Designing a minibinder against a LysR family regulator

The target is a transcriptional regulator of the LysR family from Methanopyri.

Target sequence: MRLDVDVAIRVNGVLLTPEELELLLKLSEHGSMSKVAEEKGVTRSAVHKRIRNLEERLGCRLVESSPLGSYLTEHGRRIVIKYVNAKARLSRTETTVACSETVIEDVLAALGREHDVDVIVPPHEKMRRVEADVVVPDDPVIVFDRSDEAVGEPVVVRRTRLVRVGDGSGFVEVPGSAQRIYLTDLRNREEIRPKMRVSYYASALEAVRDGGMWTVVPEELAPEGDDPGPHYTVMALPLTRDGEDLLDVLEG

Starting minibinder: SAEERFKKKFKNLKLFVQLAVADAGDQEGAAANLIIEAYKLAADFLKNKITDEKKRKEYLKELIDLAKEDHKEYPKVVTDEAYEKIMKIFEKV

Nothing here was measured: all structures and outcomes are computed predictions.

The first mutant changed phenylalanine 16 to histidine in the binder's first helix, where Phe16 lay against the target's Pro140, Val141 and Phe144. The prediction was essentially unchanged, and the starting design remained the running best. His16 still reached Pro140 and Phe144 but lost Val141. Nearby, the binder's Lys11 gained a salt bridge to the target's Glu153, while Lys9 lost one to the target's Asp145. Histidine's flat ring probably covered enough of this nonpolar patch to stand in for phenylalanine.

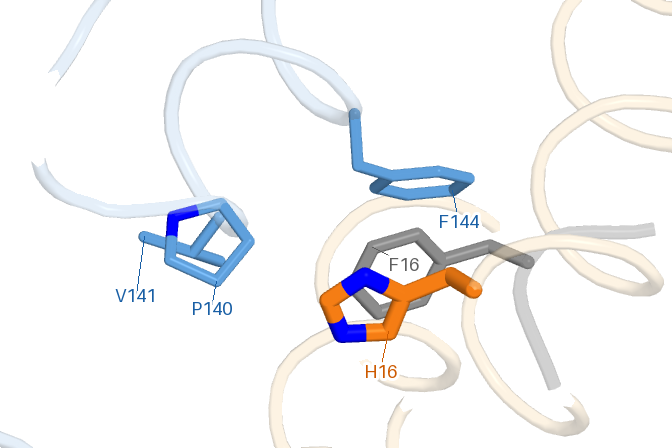
Phenylalanine 16 to histidine beside the target's Pro140, Val141 and Phe144, with the old side chain gray, the new one orange and target residues blue. Dashes in these pictures mark polar contacts in a single prediction; some don't hold up in repeat predictions, and the text doesn't count them.

Next came leucine 15 to isoleucine, at a position that only grazed the target's Glu153. The mutant ranked level with the running best and was set aside. Ile15 made no lasting contact with the target, so this exchange of similar hydrophobic side chains apparently had little to disturb.

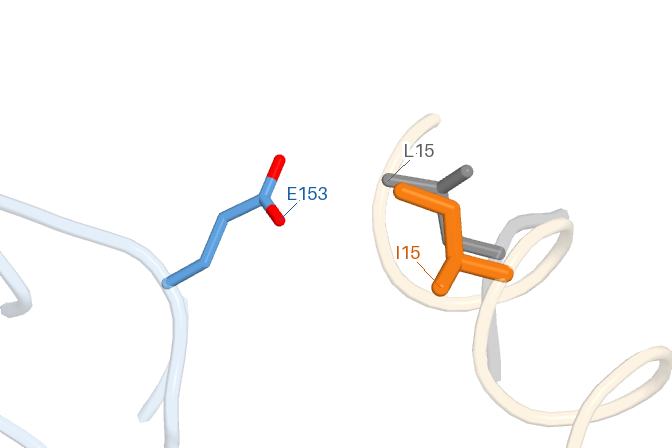
Leucine 15 to isoleucine, with the target's Glu153.

Phenylalanine 16 to isoleucine again replaced the ring resting on the target's Pro140, Val141 and Phe144. This mutant was predicted to bind worse. Ile16 held on to Phe144 alone. The shifts elsewhere matched those seen with histidine, which points to the side chain itself: a short, branched group probably could not span the patch as a ring did.

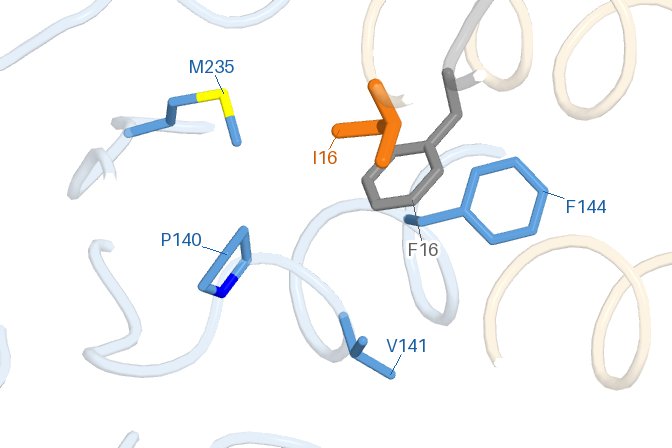
Phenylalanine 16 to isoleucine, with the target's Pro140, Val141, Phe144 and Met235.

Further along the first helix, aspartate 23 to histidine altered a residue that just brushed the target's Arg159 and Thr233. The modelled interface was about as good as before, and the mutation was not kept. His23 lay against Thr233 and hydrogen-bonded to Arg159 through its own backbone, while the binder's Lys9 lost its salt bridge to Asp145. These small changes may have cancelled out.

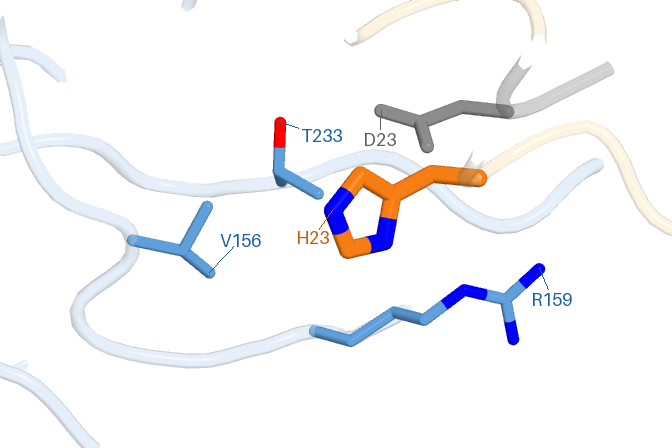
Aspartate 23 to histidine, with the target's Val156, Arg159 and Thr233.

In the binder's second helix, glutamate 37 to tyrosine replaced a side chain lying against the target's Val141 and Arg180. The mutant came out far behind in the prediction. Tyr37 touched the same residues, so the contacts did not explain the drop. Losing a negative charge near the arginine, or forcing in a bulky ring, could have contributed.

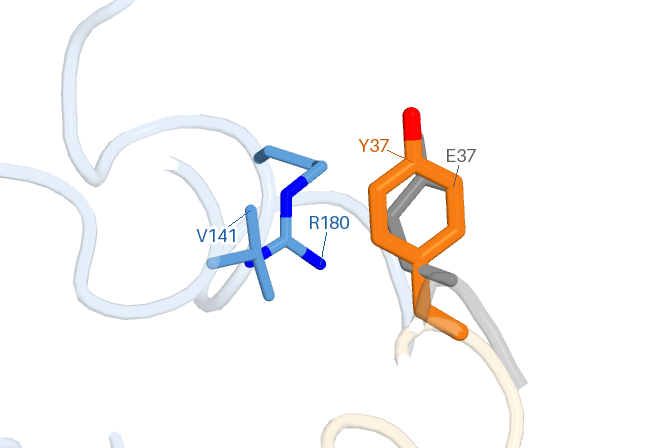
Glutamate 37 to tyrosine, with the target's Val141 and Arg180.

Glutamine 27 to histidine fell in the loop between the binder's first two helices. Gln27 had rested on the target's Pro230 and hydrogen-bonded to the backbone of His231. The modelled interface improved, and this mutant became the running best. His27 gave up the His231 bond but formed one to the target's Asp185, and it lay against Arg187, Gly229 and Pro230. Among other shifts, the binder's Asp23 gained a hydrogen bond to the target's Thr233, and Lys11 paired with Glu153. A ring that can both pack and hydrogen-bond may have seated this end of the binder better.

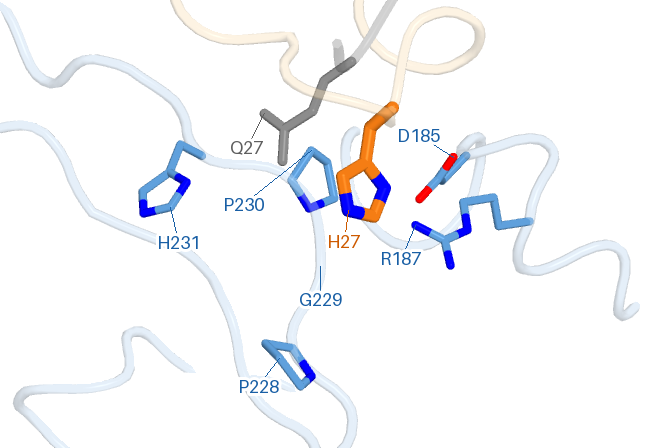
Glutamine 27 to histidine, with the target's Asp185, Arg187 and Pro228 through His231.

Phenylalanine 16 to histidine was then tried with His27 in place, Phe16 still lying on the target's Pro140, Val141 and Phe144. The mutant ranked higher and took over as the running best. This time His16 preserved Val141 along with the other partners, and the binder's Phe45 came into contact with the target's Asp148. Since the same mutation had been neutral earlier, its benefit seemed to depend on the rest of the binder, perhaps through a small shift in how the helices sat.

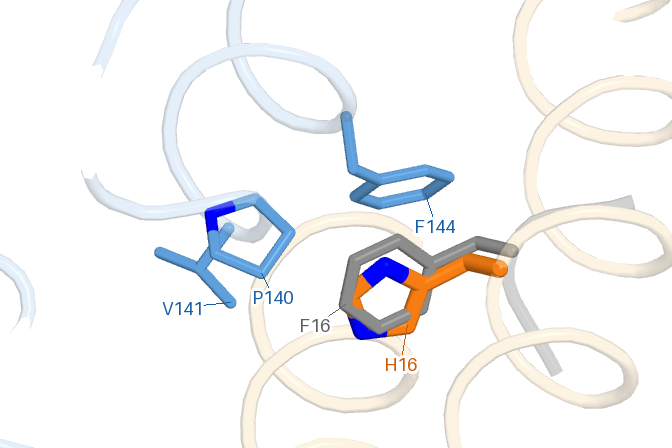
Phenylalanine 16 to histidine in the His27 design, with the target's Pro140, Val141 and Phe144.

One mutant combined lysine 9 to arginine, leucine 13 to phenylalanine and glycine 29 to lysine. Lys9 had formed a salt bridge with the target's Asp148, lain along Phe144 and hydrogen-bonded to the backbone of Phe144 and Asp145. Leu13 also touched Phe144, and Gly29 was only marginally in contact with the target's Leu186. The combination was predicted to impair binding severely. No reliable placement on the target emerged, leaving no new contacts to interpret. Each replacement added bulk, so crowding was plausible, but no individual mutation could be blamed.

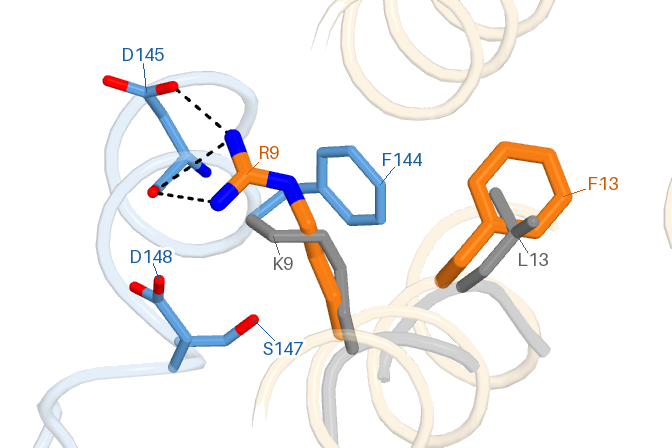
Lysine 9 to arginine and leucine 13 to phenylalanine, with the target's Phe144, Asp145, Ser147 and Asp148.

Leucine 13 to phenylalanine was also made alone, replacing the leucine that sat against the target's Phe144. The modelled interface deteriorated, though less than with the triple mutant. Phe13 still touched Phe144, but the binder's Asn12 lost that contact, His16 lost Pro140, and Lys11 no longer packed against Glu153. The larger ring probably propped the first helix away from the surface. It may therefore have caused part of the triple mutant's decline.

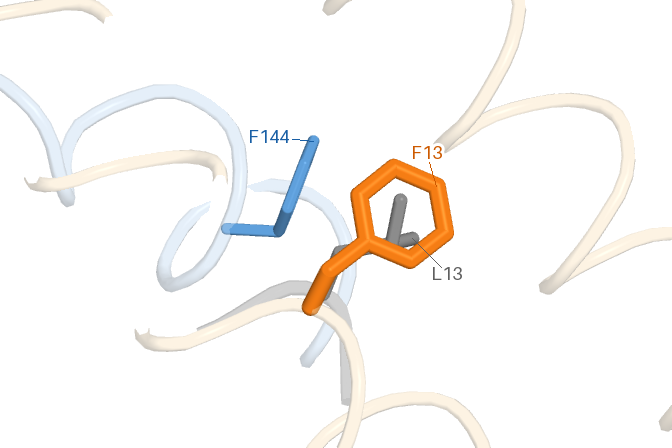
Leucine 13 to phenylalanine, with the target's Phe144.

Leucine 34 to glutamate put a charge on the second helix where the leucine had rested on the target's Ile181. The mutant came out even in the prediction and was not carried forward. Glu34 kept the Ile181 contact and formed a salt bridge with the target's Arg180, but it also sat near the negatively charged Asp139. Attraction and repulsion likely offset each other.

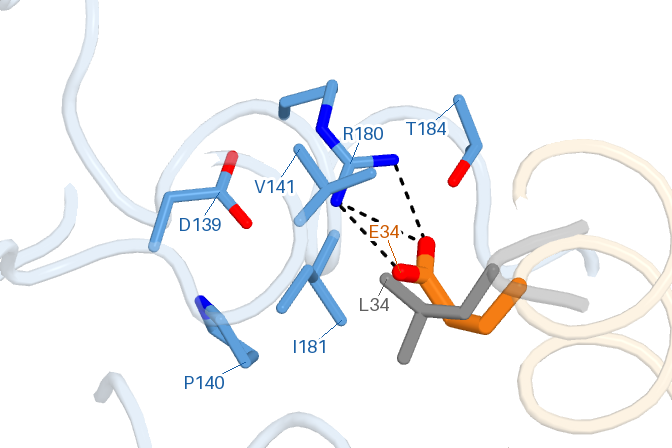
Leucine 34 to glutamate, with the target's Asp139, Pro140, Val141, Arg180, Ile181 and Thr184.

Aspartate 23 to lysine reversed a charge. In the running best, Asp23 now formed a salt bridge with the target's Arg159, hydrogen-bonded to Thr233 and its backbone, and lay against His231 and Tyr232. The mutant was predicted to bind far worse. Its position on the target was too uncertain to assign contacts. Lysine would have faced a like charge in Arg159 and could not accept hydrogen bonds as aspartate did. The earlier tolerance of histidine fitted this reading, since histidine is mostly uncharged and Asp23 was then scarcely engaged.

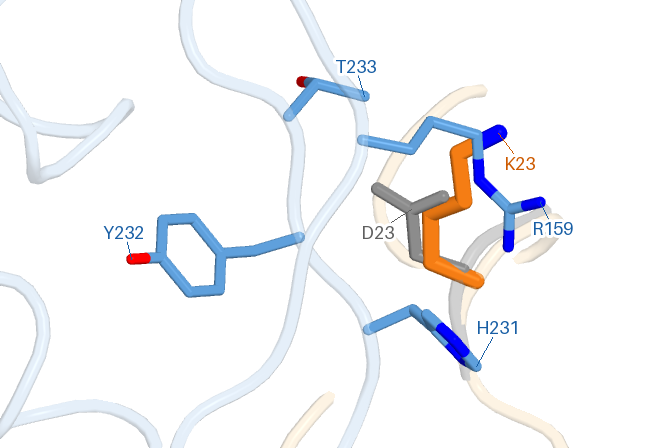
Aspartate 23 to lysine, with the target's Arg159, His231, Tyr232 and Thr233.

Another mutant brought together alanine 38 to tyrosine, leucine 41 to isoleucine and tyrosine 59 to phenylalanine. In the second helix, Ala38 had touched the target's Phe144, and Leu41 had touched Phe144 and Asp145. Tyr59, in the third helix, had no stable contact with the target. The mutant came out ahead in the prediction, and all three mutations entered the running best. Tyr38 reached Val141 as well as Phe144, Ile41 kept the leucine's partners, and Phe59 stayed out of the interface. The binder's His16 traded Val141 for the target's Met235. Fuller coverage of the hydrophobic patch was a plausible reason, although no mutation was tested separately.

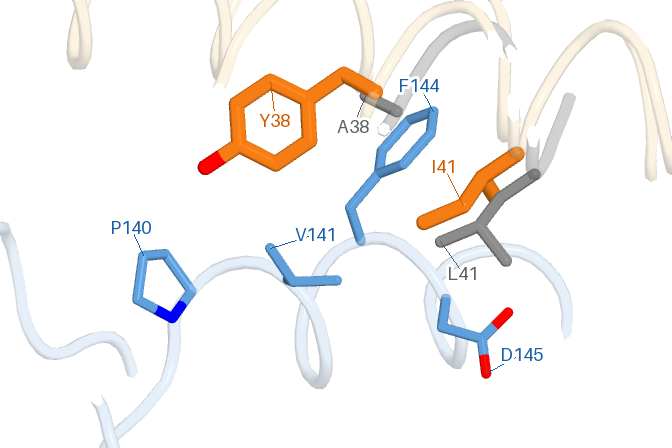
Leucine 41 to isoleucine and alanine 38 to tyrosine, with the target's Pro140, Val141, Phe144 and Asp145.

Alanine 32 to methionine, isoleucine 36 to alanine and phenylalanine 45 to tyrosine were made together in the second helix. Only Phe45 had a consistent partner on the target, Asp148. The ranking hardly moved, and the running best stood. Tyr45 still lay against Asp148, while Met32 and Ala36 made no regular contact, so the target probably met much the same surface.

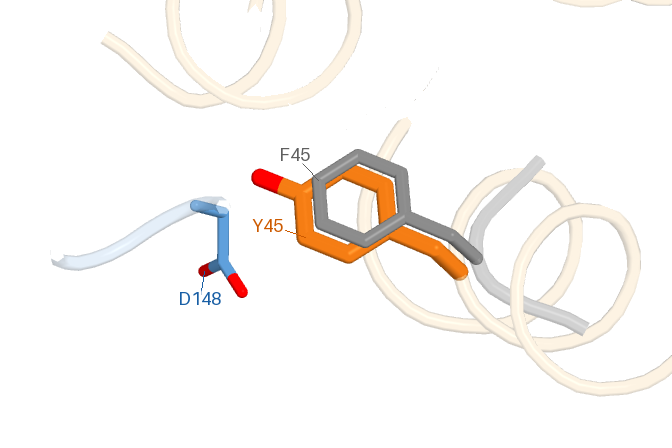
Phenylalanine 45 to tyrosine, with the target's Asp148.

Leucine 19 to valine shortened a first-helix side chain that rested on the target's Met235. Predicted binding stayed about the same, and the leucine was retained. Val19 touched the target's Thr233 instead, suggesting that one modest contact had replaced another.

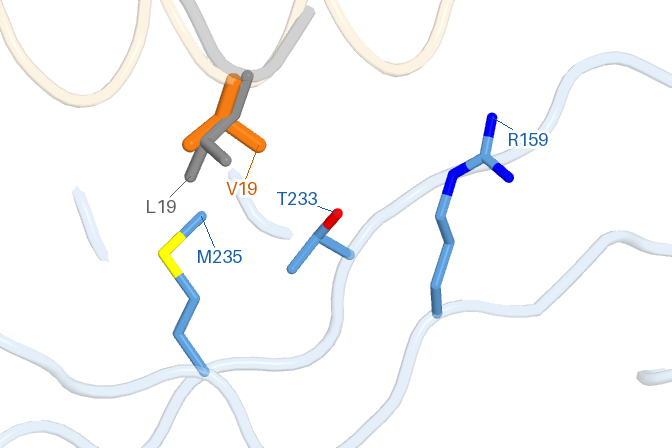
Leucine 19 to valine, with the target's Arg159, Thr233 and Met235.

Lysine 9 to methionine replaced the residue that paired with the target's Asp148, lay along Phe144 and bonded to the backbone of Phe144 and Asp145. The mutant ranked alongside the running best without displacing it. Met9 lost the salt bridge and hydrogen bonds but still packed against Phe144 and Asp148. A long, flexible side chain thus seemed to matter more here than the charge, perhaps because the binder's Arg5 also paired with Asp148.

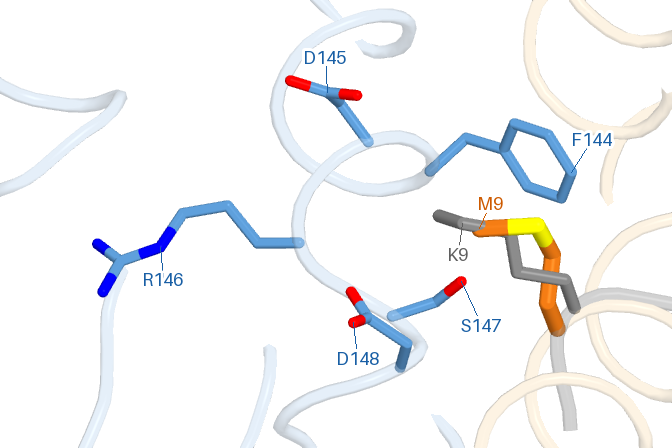
Lysine 9 to methionine, with the target's Phe144 through Asp148.

The best design overall carried His16, His27, Tyr38, Ile41 and Phe59. It ranked far higher than the starting design, and its interface was predicted with confidence.

Final sequence: SAEERFKKKFKNLKLHVQLAVADAGDHEGAAANLIIEYYKIAADFLKNKITDEKKRKEFLKELIDLAKEDHKEYPKVVTDEAYEKIMKIFEKV

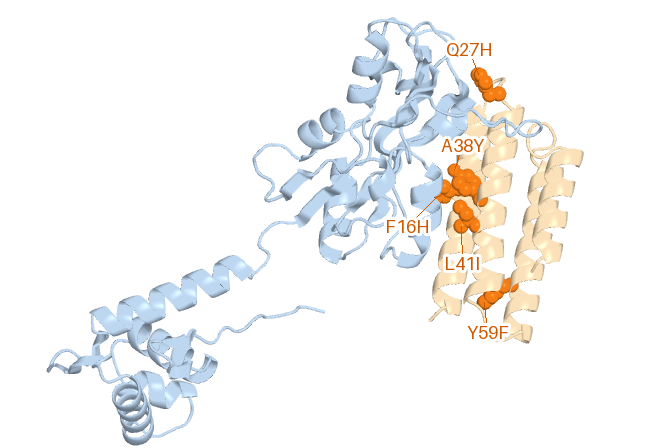
The final complex, with the target pale blue, the binder pale orange and the side chains that differ from the start as orange spheres.

The predictions favor a binder that closely surrounds the target's Phe144 and neighboring Val141. That means a long, flexible side chain at binder position 9, leucine at 13, and a flat ring at 16, preferably histidine once His27 is present. Tyr38 and Ile41 complete this patch, though they were favored only as a group with Phe59. Around it, the binder's Arg5 and Lys11 supply positive charges for the target's Asp148 and Glu153. At the other end, the predictions favor aspartate at 23 for the target's Arg159 and Thr233, and histidine at 27 against Gly229 and Pro230. Binder positions 15, 19, 34 and 45 tolerated the changes tried. The choices to avoid, by these predictions, are phenylalanine at 13, isoleucine at 16, a positive charge at 23, and tyrosine in place of Glu37.